Target, a PadR family transcriptional regulator from a Gemmatimonadota bacterium: MSLDHIILGLLREPLSGYELKTYFDKMISHFWAAEQSQIYRSLKKLEQEGMLNCAEASSSKGPTRKIYSLTAKGRAFLHQWLRDEPLIDKVRVNFVAQLCFMGDLEDPQQTLSFLEQLQLKQRQSLGMLKSIDHVFGQSNPNYPDSLPWRDYHFALTLDMGISALESRIEWCERTITRLKRRVAGESP

Starting design, a minibinder of 65 residues: SEDQKKLIDILQQLADKKNGKSKTGLTAKELKEKADKIADKVDPSDNPQFLTVFYGMFMYLLRHQ

Here is the predicted structure of the unmutated complex.
């Protein structure tokens, strides 16, 4: 369901099958798990349902390339999905699962070390996202408000990522402090 | 990561080209090819949103050269 819509979203401008697969792999696959065969099945289904056109474009020296583009029906289908209420999917967060069961080790220093490593990773990730934000801010005094409307929405996702990491880092800091107090009270 | 730092540097180079401040001899196409190769090595588990945000902004800069 959402795989179909994501593919339509990527095709807001015409793309070859190679470009679509490349953009999916680089931009989508980390939050939406889909095998390559699922992507090709979705493309075939969407074309059969009249959501996509597939036209062949010749290269001067090689095999033809298939160029996918949205039909009016496909764009309407994408727009209806974009008007739907926000969907909250299930999330899998490995470090939460690890933390959930970490008491089984019966080793408070292991939990402290784990949280400190997690916080370090989160601070490194935050620094990377802020560096992207900085590149644009230096180049564009009214960033992000000056971005074209479509690009503005990608800037919203950057801001969301920064906010989420800041919140997680604050939680780590609080939790490390609480754990140190508990350990000190249990181990004079 | 080191690879993420390289991608940010490439993003900066493309931004500089857009603003007429380029210090590189590489074309926008060459910068894109470099970025794609480095992105293939990035481990998404450390920062899942990085590539999405990076490519969203990178594609903006490519379109507005």
């Amino acid at each position: 369901m959402s795989l179909d819509h994501i593919i339509l979203g990527l095709l807001r401008e015409p793309l070859s099958g190679y470009e679509l697969k490349t953009y999916f792999d680089k931009m989508i696959s980390h939050f939406w798990a889909a095998e390559q065969s699922q992507i090709y099945r979705s493309l075939k289904k969407l074309e059969q349902e009249g959501m996509l056109n597939c036209a062949e474009a010749s290269s001067s020296k090689g095999p033809t390339r298939k160029i996918y583009s949205l039909t009016a029906k496909g764009r309407a289908f994408l727009h209806q999905w974009l008007r739907d209420e926000p969907l909250i999917d299930k999330v899998r967060v490995n470090f939460v699962a690890q933390l959930c069961f970490m008491g089984d080790l019966e080793d408070p220093q292991q939990t402290l070390s784990f949280l400190e490593q997690l916080q370090l990773k989160q601070r490194q990730s935050l620094g990377m996202l802020k560096s992207i934000d900085h590149v644009f801010g230096q180049s564009n005094p009214n960033y992000p408000d000056s971005l074209p409307w479509r690009d503005y929405h990608f800037a919203l996702t950057l801001d969301m990522g920064i906010s989420a990491l800041e919140s997680r880092i604050e939680w780590c800091e609080r939790t490390i402090t609480r754990l140190k107090r508990r350990v000190a009270g249990e181990s004079p | 990561s080191e690879d993420q730092k390289k991608l940010i540097d490439i993003l900066q180079q493309l931004a500089d080209k857009k603003n007429g401040k380029s210090k590189t001899g590489l074309t926008a196409k060459e910068l894109k090819e470099k970025a794609d190769k480095i992105a293939d090595k990035v481990d998404p588990s450390d920062n899942p949103q990085f590539l999405t945000v990076f490519y969203g902004m990178f594609m903006y800069l490519l379109r507005h050269q």

The site lies mostly on the target's helices. It includes hydrophobic M27, M128, L129, I132, V135, F136 and F154, along with polar or charged K26, H30, K121, S125, Q138 and D151. All structures and outcomes here are a model's predictions, plausible but unchecked by experiment. Mutations are always in the binder, and each round is compared with the best design so far, initially the starting design.

## Round 1

The starting design has no reliable placement on the target, so its residues have no known partners. Are K5->E in helix 1, with Y60->F and R63->K in helix 3, harmful or helpful to the complex?

Prediction: Neither; roughly neutral. A charge reversal and two conservative swaps leave the placement uncertain. They are set aside.

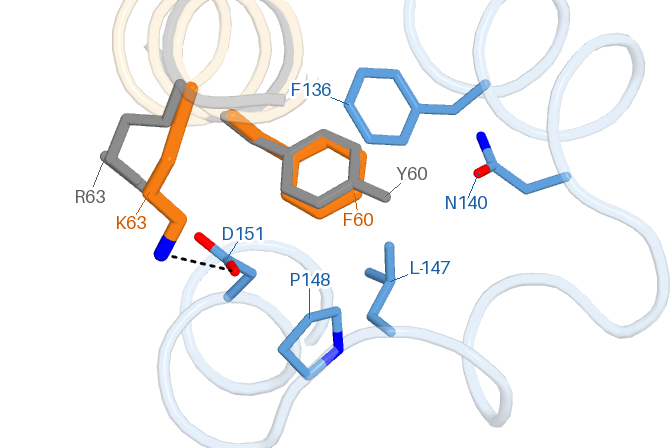
Y60->F and R63->K near target F136, L147 and D151, with old side chains gray, new ones orange and target residues blue. Dashes in these pictures mark polar contacts in a single prediction; the discussion ignores those that don't recur across predictions.

## Round 2

Are L11->V, D36->S and F50->Y, one in each helix, likely to make the binder stickier?

Prediction: No, likely less sticky. Two side chains shrink and one gains a hydroxyl, but there are no dependable contacts to explain the decline.

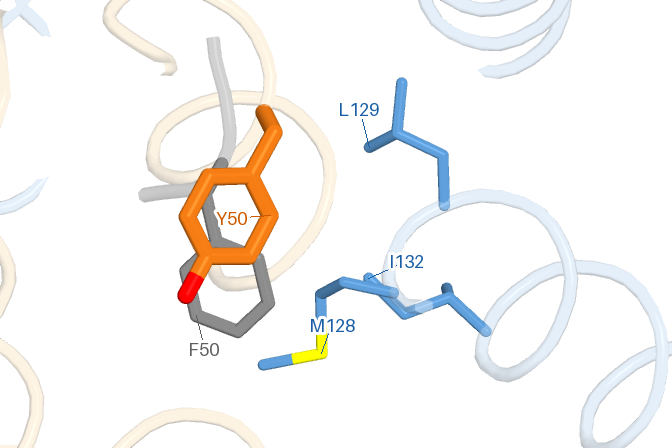
F50->Y near target M128, L129 and I132.

## Round 3

Do I10->Y in helix 1, L26->D in a loop and V53->Q in helix 3 make a better or a worse binder?

Prediction: A worse binder. All three add polarity, which might disturb folding or docking, though the model offers no settled complex to check. The starting design stays.

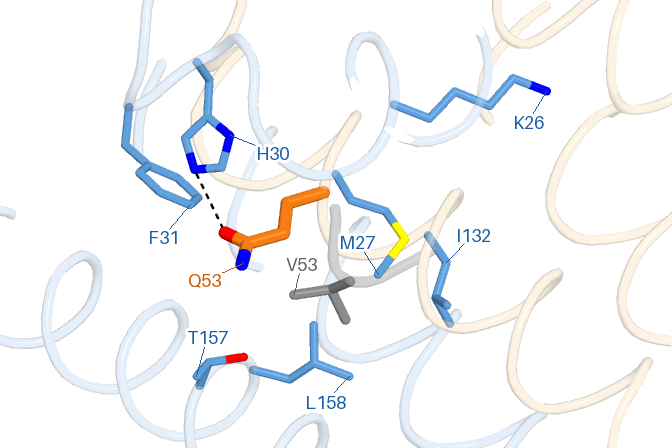
V53->Q near target M27, I132 and L158.

## Round 4

Is D46->M, which replaces a charged loop residue with a hydrophobic one, harmful or helpful?

Prediction: Roughly neutral. The binder still finds no definite position, and the mutation is dropped.

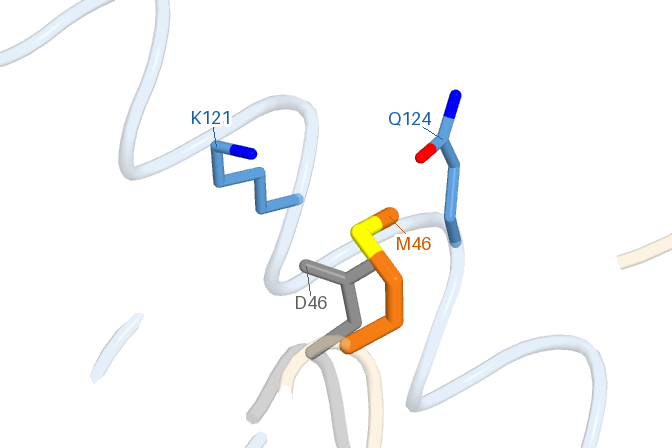
D46->M near target K121 and Q124.

## Round 5

Are T52->N and Y55->W, both in helix 3, likely to make the binder stickier?

Prediction: No, likely unchanged. The amide and the larger ring leave the docking unresolved, and neither is kept.

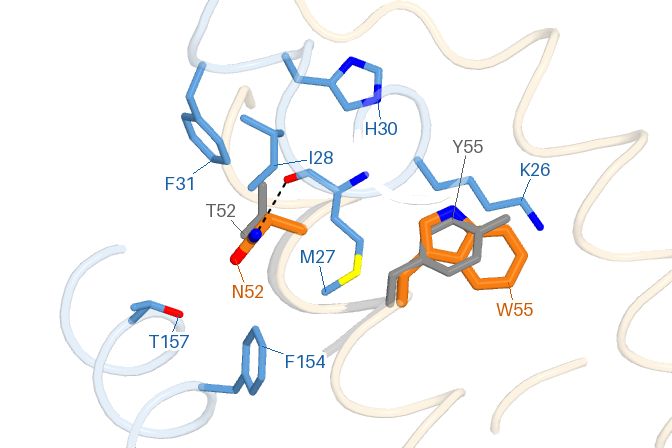
T52->N and Y55->W near target K26, M27 and H30.

## Round 6

V53 and F58, in helix 3, have no established partners. Do V53->Y and F58->L make a better or a worse binder?

Prediction: A better binder, now with a defined placement. Y53 lies against target L129, I132, F154, T157 and L158, and hydrogen bonds to the backbone of T157. L58 makes no lasting target contact. The ring plausibly anchors the binder in a hydrophobic pocket that valine or glutamine fills poorly, although the two mutations are not tested separately. Both carry forward.

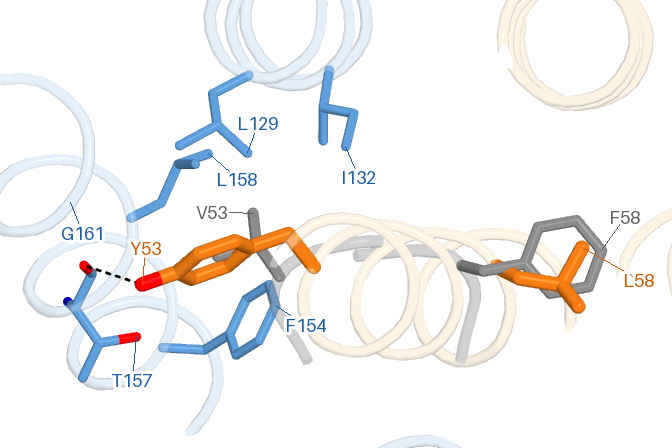
V53->Y and F58->L with target L129, I132, F154, T157 and L158.

## Round 7

Q4 in helix 1 touches target M128, Y53 occupies its pocket, and Y55 rests on target K26 and M27. Are Q4->F, Y53->F and Y55->E harmful or helpful?

Prediction: Neither. F4 still touches M128, F53 keeps the packing without the hydrogen bond, and E55 adds a salt bridge to K26. The ring at 53 may matter more than its hydroxyl, though gains and losses could be cancelling. None is kept.

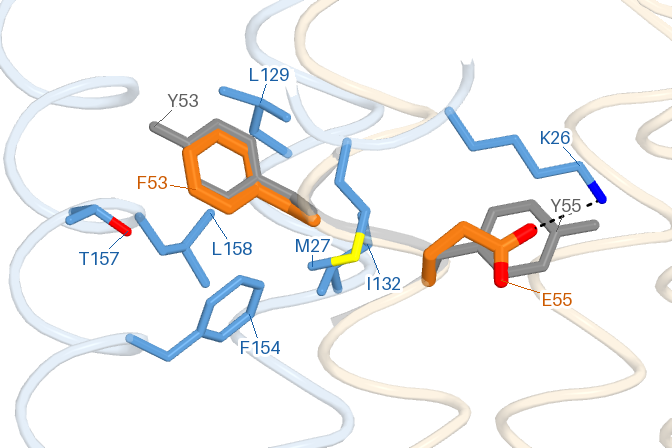
Y53->F and Y55->E with target K26, M27, I132, F154 and T157.

## Round 8

Is Y55->N, removing the ring that meets target K26 and M27, likely to make the binder stickier?

Prediction: No, likely unchanged. N55 reaches only K26, which loses its salt bridge with binder D40, while new contacts form elsewhere. Position 55 seems tolerant, and tyrosine stays.

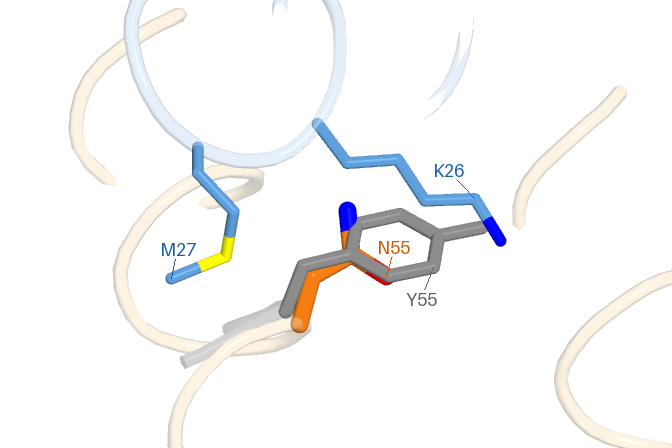
Y55->N beside target K26 and M27.

## Round 9

M57 in helix 3 contacts target V135 and F136. Does M57->V make a better or a worse binder?

Prediction: A far better binder. V57 keeps F136 and trades V135 for target I132. A compact, nonpolar side chain probably fits this hydrophobic surface more snugly than long, flexible methionine does. This single mutation gives the new best design so far.

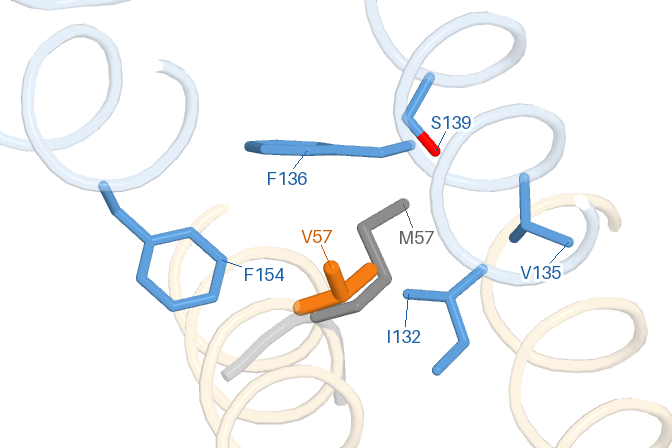
M57->V among target I132, V135 and F136.

## Round 10

In helix 3, R63 forms a salt bridge with target D151, and H64 grazes target P148 and D151. Are R63->I and H64->N harmful or helpful?

Prediction: Harmful. Neither replacement holds a target contact. Losing the positive charge opposite D151 is a likely cause, though H64 may contribute. Both are discarded.

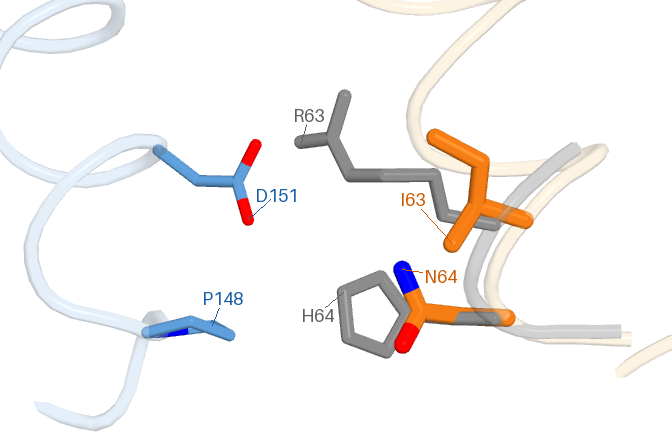
R63->I and H64->N near target P148 and D151.

## Round 11

Q4 now only brushes target M128, and D36 in helix 2 brushes target K26. Are Q4->I and D36->V likely to make the binder stickier?

Prediction: No, likely unchanged. I4 settles against M128, but binder K5 and I8 lose it, and V36 has no steady partner. Contacts seem to be redistributed without net benefit, and the pair is dropped.

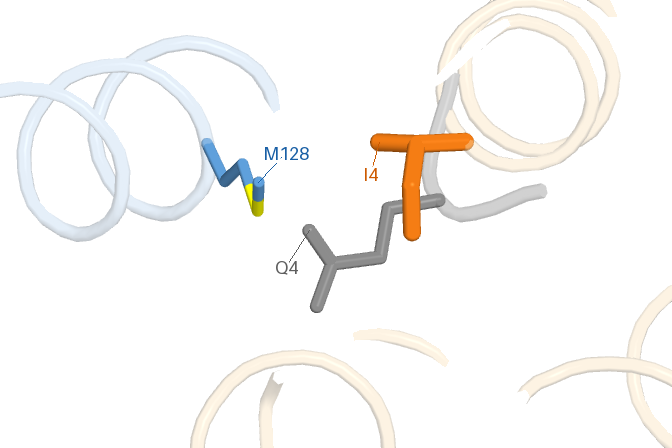
Q4->I beside target M128.

## Round 12

Loop residue N47 touches target S125. Does N47->H make a better or a worse binder?

Prediction: Neither; it stays comparable. H47 meets target Q124 and M128 and hydrogen bonds to S125, yet these contacts bring no clear predicted gain. The best design so far is unchanged.

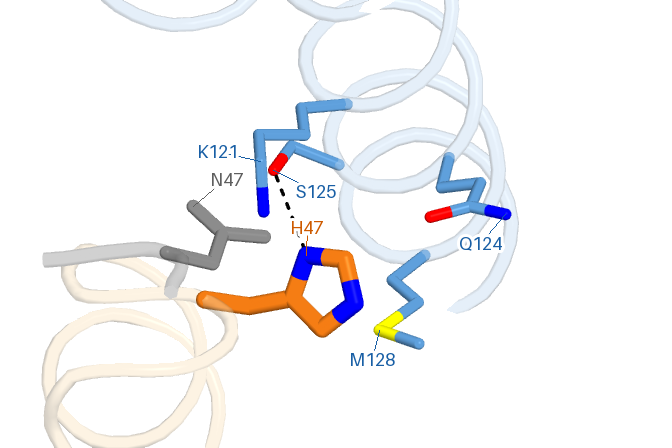
N47->H near target Q124, S125 and M128.

## Round 13

Q4 brushes target M128, N47 touches target S125, and M59 in helix 3 contacts target Y23. Are Q4->M, N47->H and M59->W together harmful or helpful?

Prediction: Helpful. M4 lies against M128, and the broad ring of W59 spans target Y23 and M27. H47 contacts target Q124, S125 and M128, hydrogen bonding to S125. Its neighbor D46 gains a salt bridge to target K121 and a backbone hydrogen bond to S125. Since N47->H alone is neutral, the benefit presumably needs one or both of the other mutations. All three carry forward.

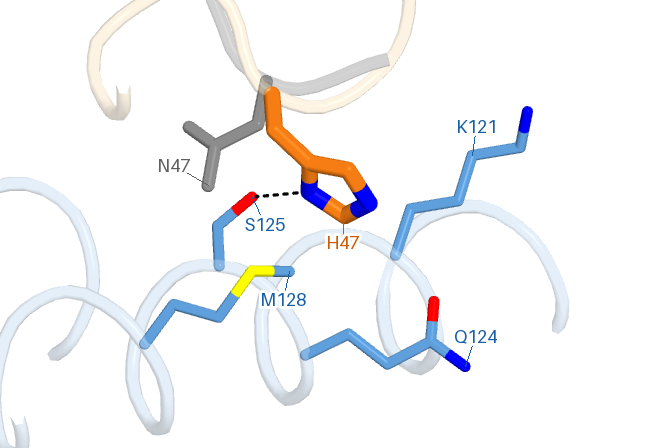
N47->H with target K121, Q124, S125 and M128.

## Round 14

M4 touches target M128, K29 in helix 2 has no steady partner, and H47 contacts target Q124, S125 and M128. Are M4->Q, K29->E and H47->N likely to make the binder stickier?

Prediction: No, likely less sticky. Q4 still touches M128 and E29 stays off the target, but N47 keeps only S125, and binder D46 loses target K121. W59 may therefore need M4 or H47 alongside it, though the charge reversal at 29 clouds that inference. The set is dropped.

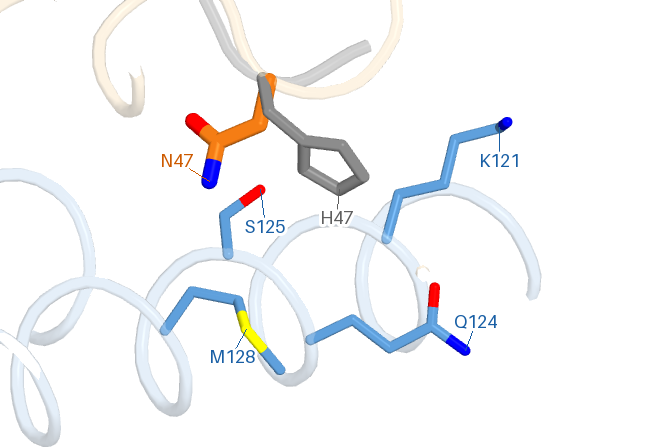
H47->N with target K121, Q124, S125 and M128.

## Round 15

In helix 1, L11 contacts target I132 and V135, while Q12 touches V135 and hydrogen bonds to target Q138. D36 has no steady partner. Do L11->A, Q12->M and D36->Y make a better or a worse binder?

Prediction: A worse binder. A11 no longer reaches I132, M12 touches Q138 without the hydrogen bond, and binder T52 loses target H30. Y36 gains target K26, apparently too little to compensate. None is kept.

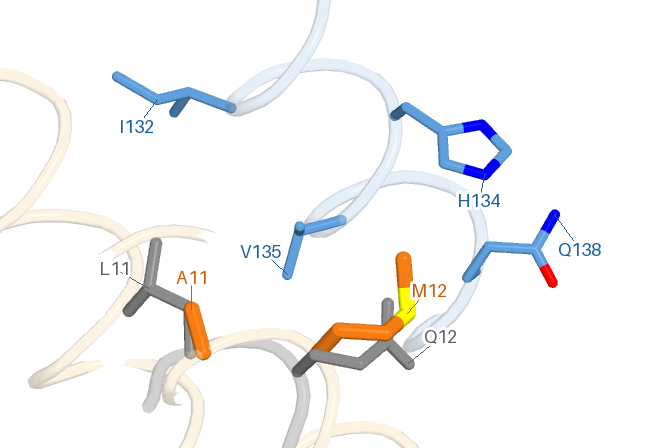
L11->A and Q12->M near target I132, V135 and Q138.

## Round 16

L11 rests on target I132 and V135, and Q49 in helix 3 on target H30 and L129. Are L11->I and Q49->W harmful or helpful?

Prediction: Harmful. I11 keeps both partners, while W49 exchanges H30 and L129 for target F31. Binder T52 again loses its packing and hydrogen bond with H30. The bulky ring may disrupt this corner, though isoleucine's different shape could also cost something. Both are discarded.

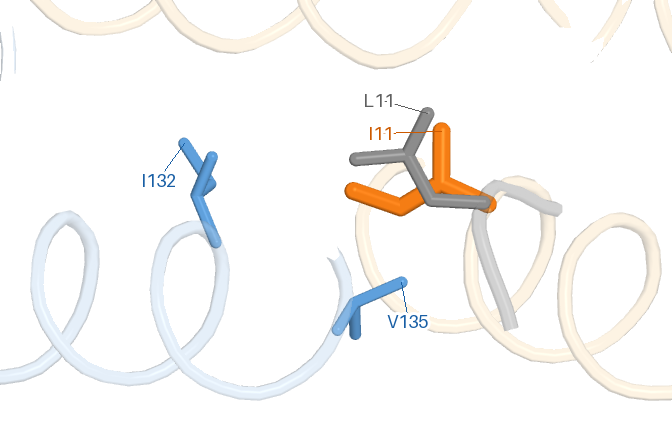
L11->I beside target I132 and V135.

## Round 17

L11 contacts target I132 and V135, D46 pairs with target K121 and S125, and V57 contacts target I132 and F136. Are L11->F, D46->E and V57->T likely to make the binder stickier?

Prediction: No, likely far less sticky. F11 keeps its partners, but E46 loses its hold despite having the same charge, and T57 loses I132. The loop may need aspartate's shorter reach, and threonine puts a hydroxyl against a hydrophobic surface. The blame cannot be divided among the three, and none is kept.

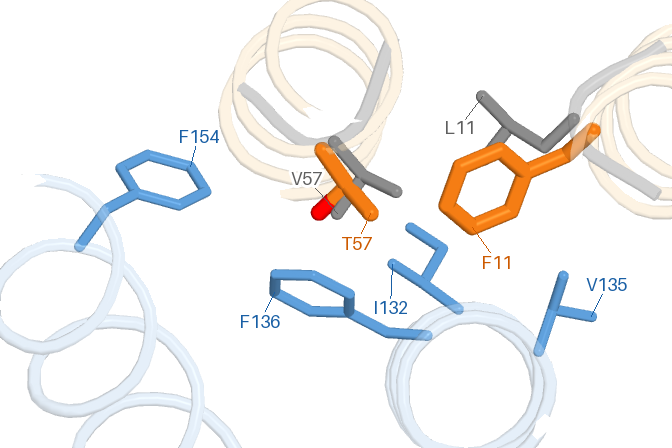
L11->F and V57->T among target I132, V135 and F136.

## What this target wants

The best design overall comes from round 13 and carries Q4->M, N47->H, V53->Y, M57->V, F58->L and M59->W. It is predicted to be far better than the start, with a confidently modelled interface.

Final sequence: SEDMKKLIDILQQLADKKNGKSKTGLTAKELKEKADKIADKVDPSDHPQFLTYFYGVLWYLLRHQ

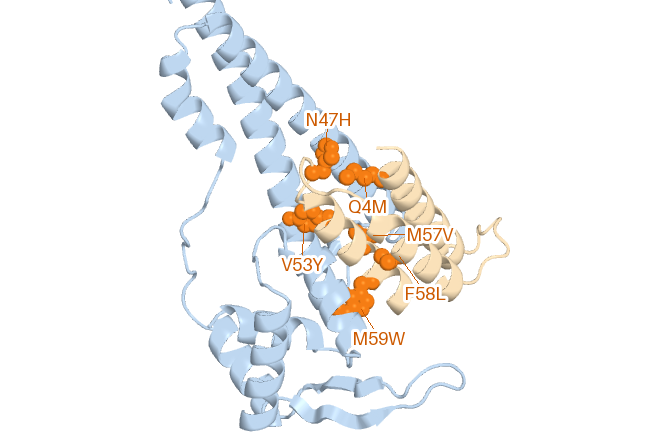
The final complex, with the target pale blue, the binder pale orange and side chains that differ from the start as orange spheres.

The predictions favor a hydrophobic center built on binder helix 3. Position 53 suits an aromatic ring in the pocket around target L129, I132, F154 and L158. Position 57 suits compact, nonpolar valine against target I132 and F136, the clearest single gain. Binder M4, I8, L11 and F50 extend the cover over target M128, I132 and V135, while W59 covers target Y23 and M27.

Around that center, the predictions favor well-placed polar partners: binder D46 for target K121, H47 for target S125, T52 for target H30, Q12 for target Q138, and R63 with H64 for target D151. Position 55 is more forgiving.

They disfavor polar replacements for V57, bulk at 49, a longer acid at 46, replacing L11 and removing the charge at 63, although each warning rests on mutations made in groups. Extra contacts alone do not ensure stronger predicted binding.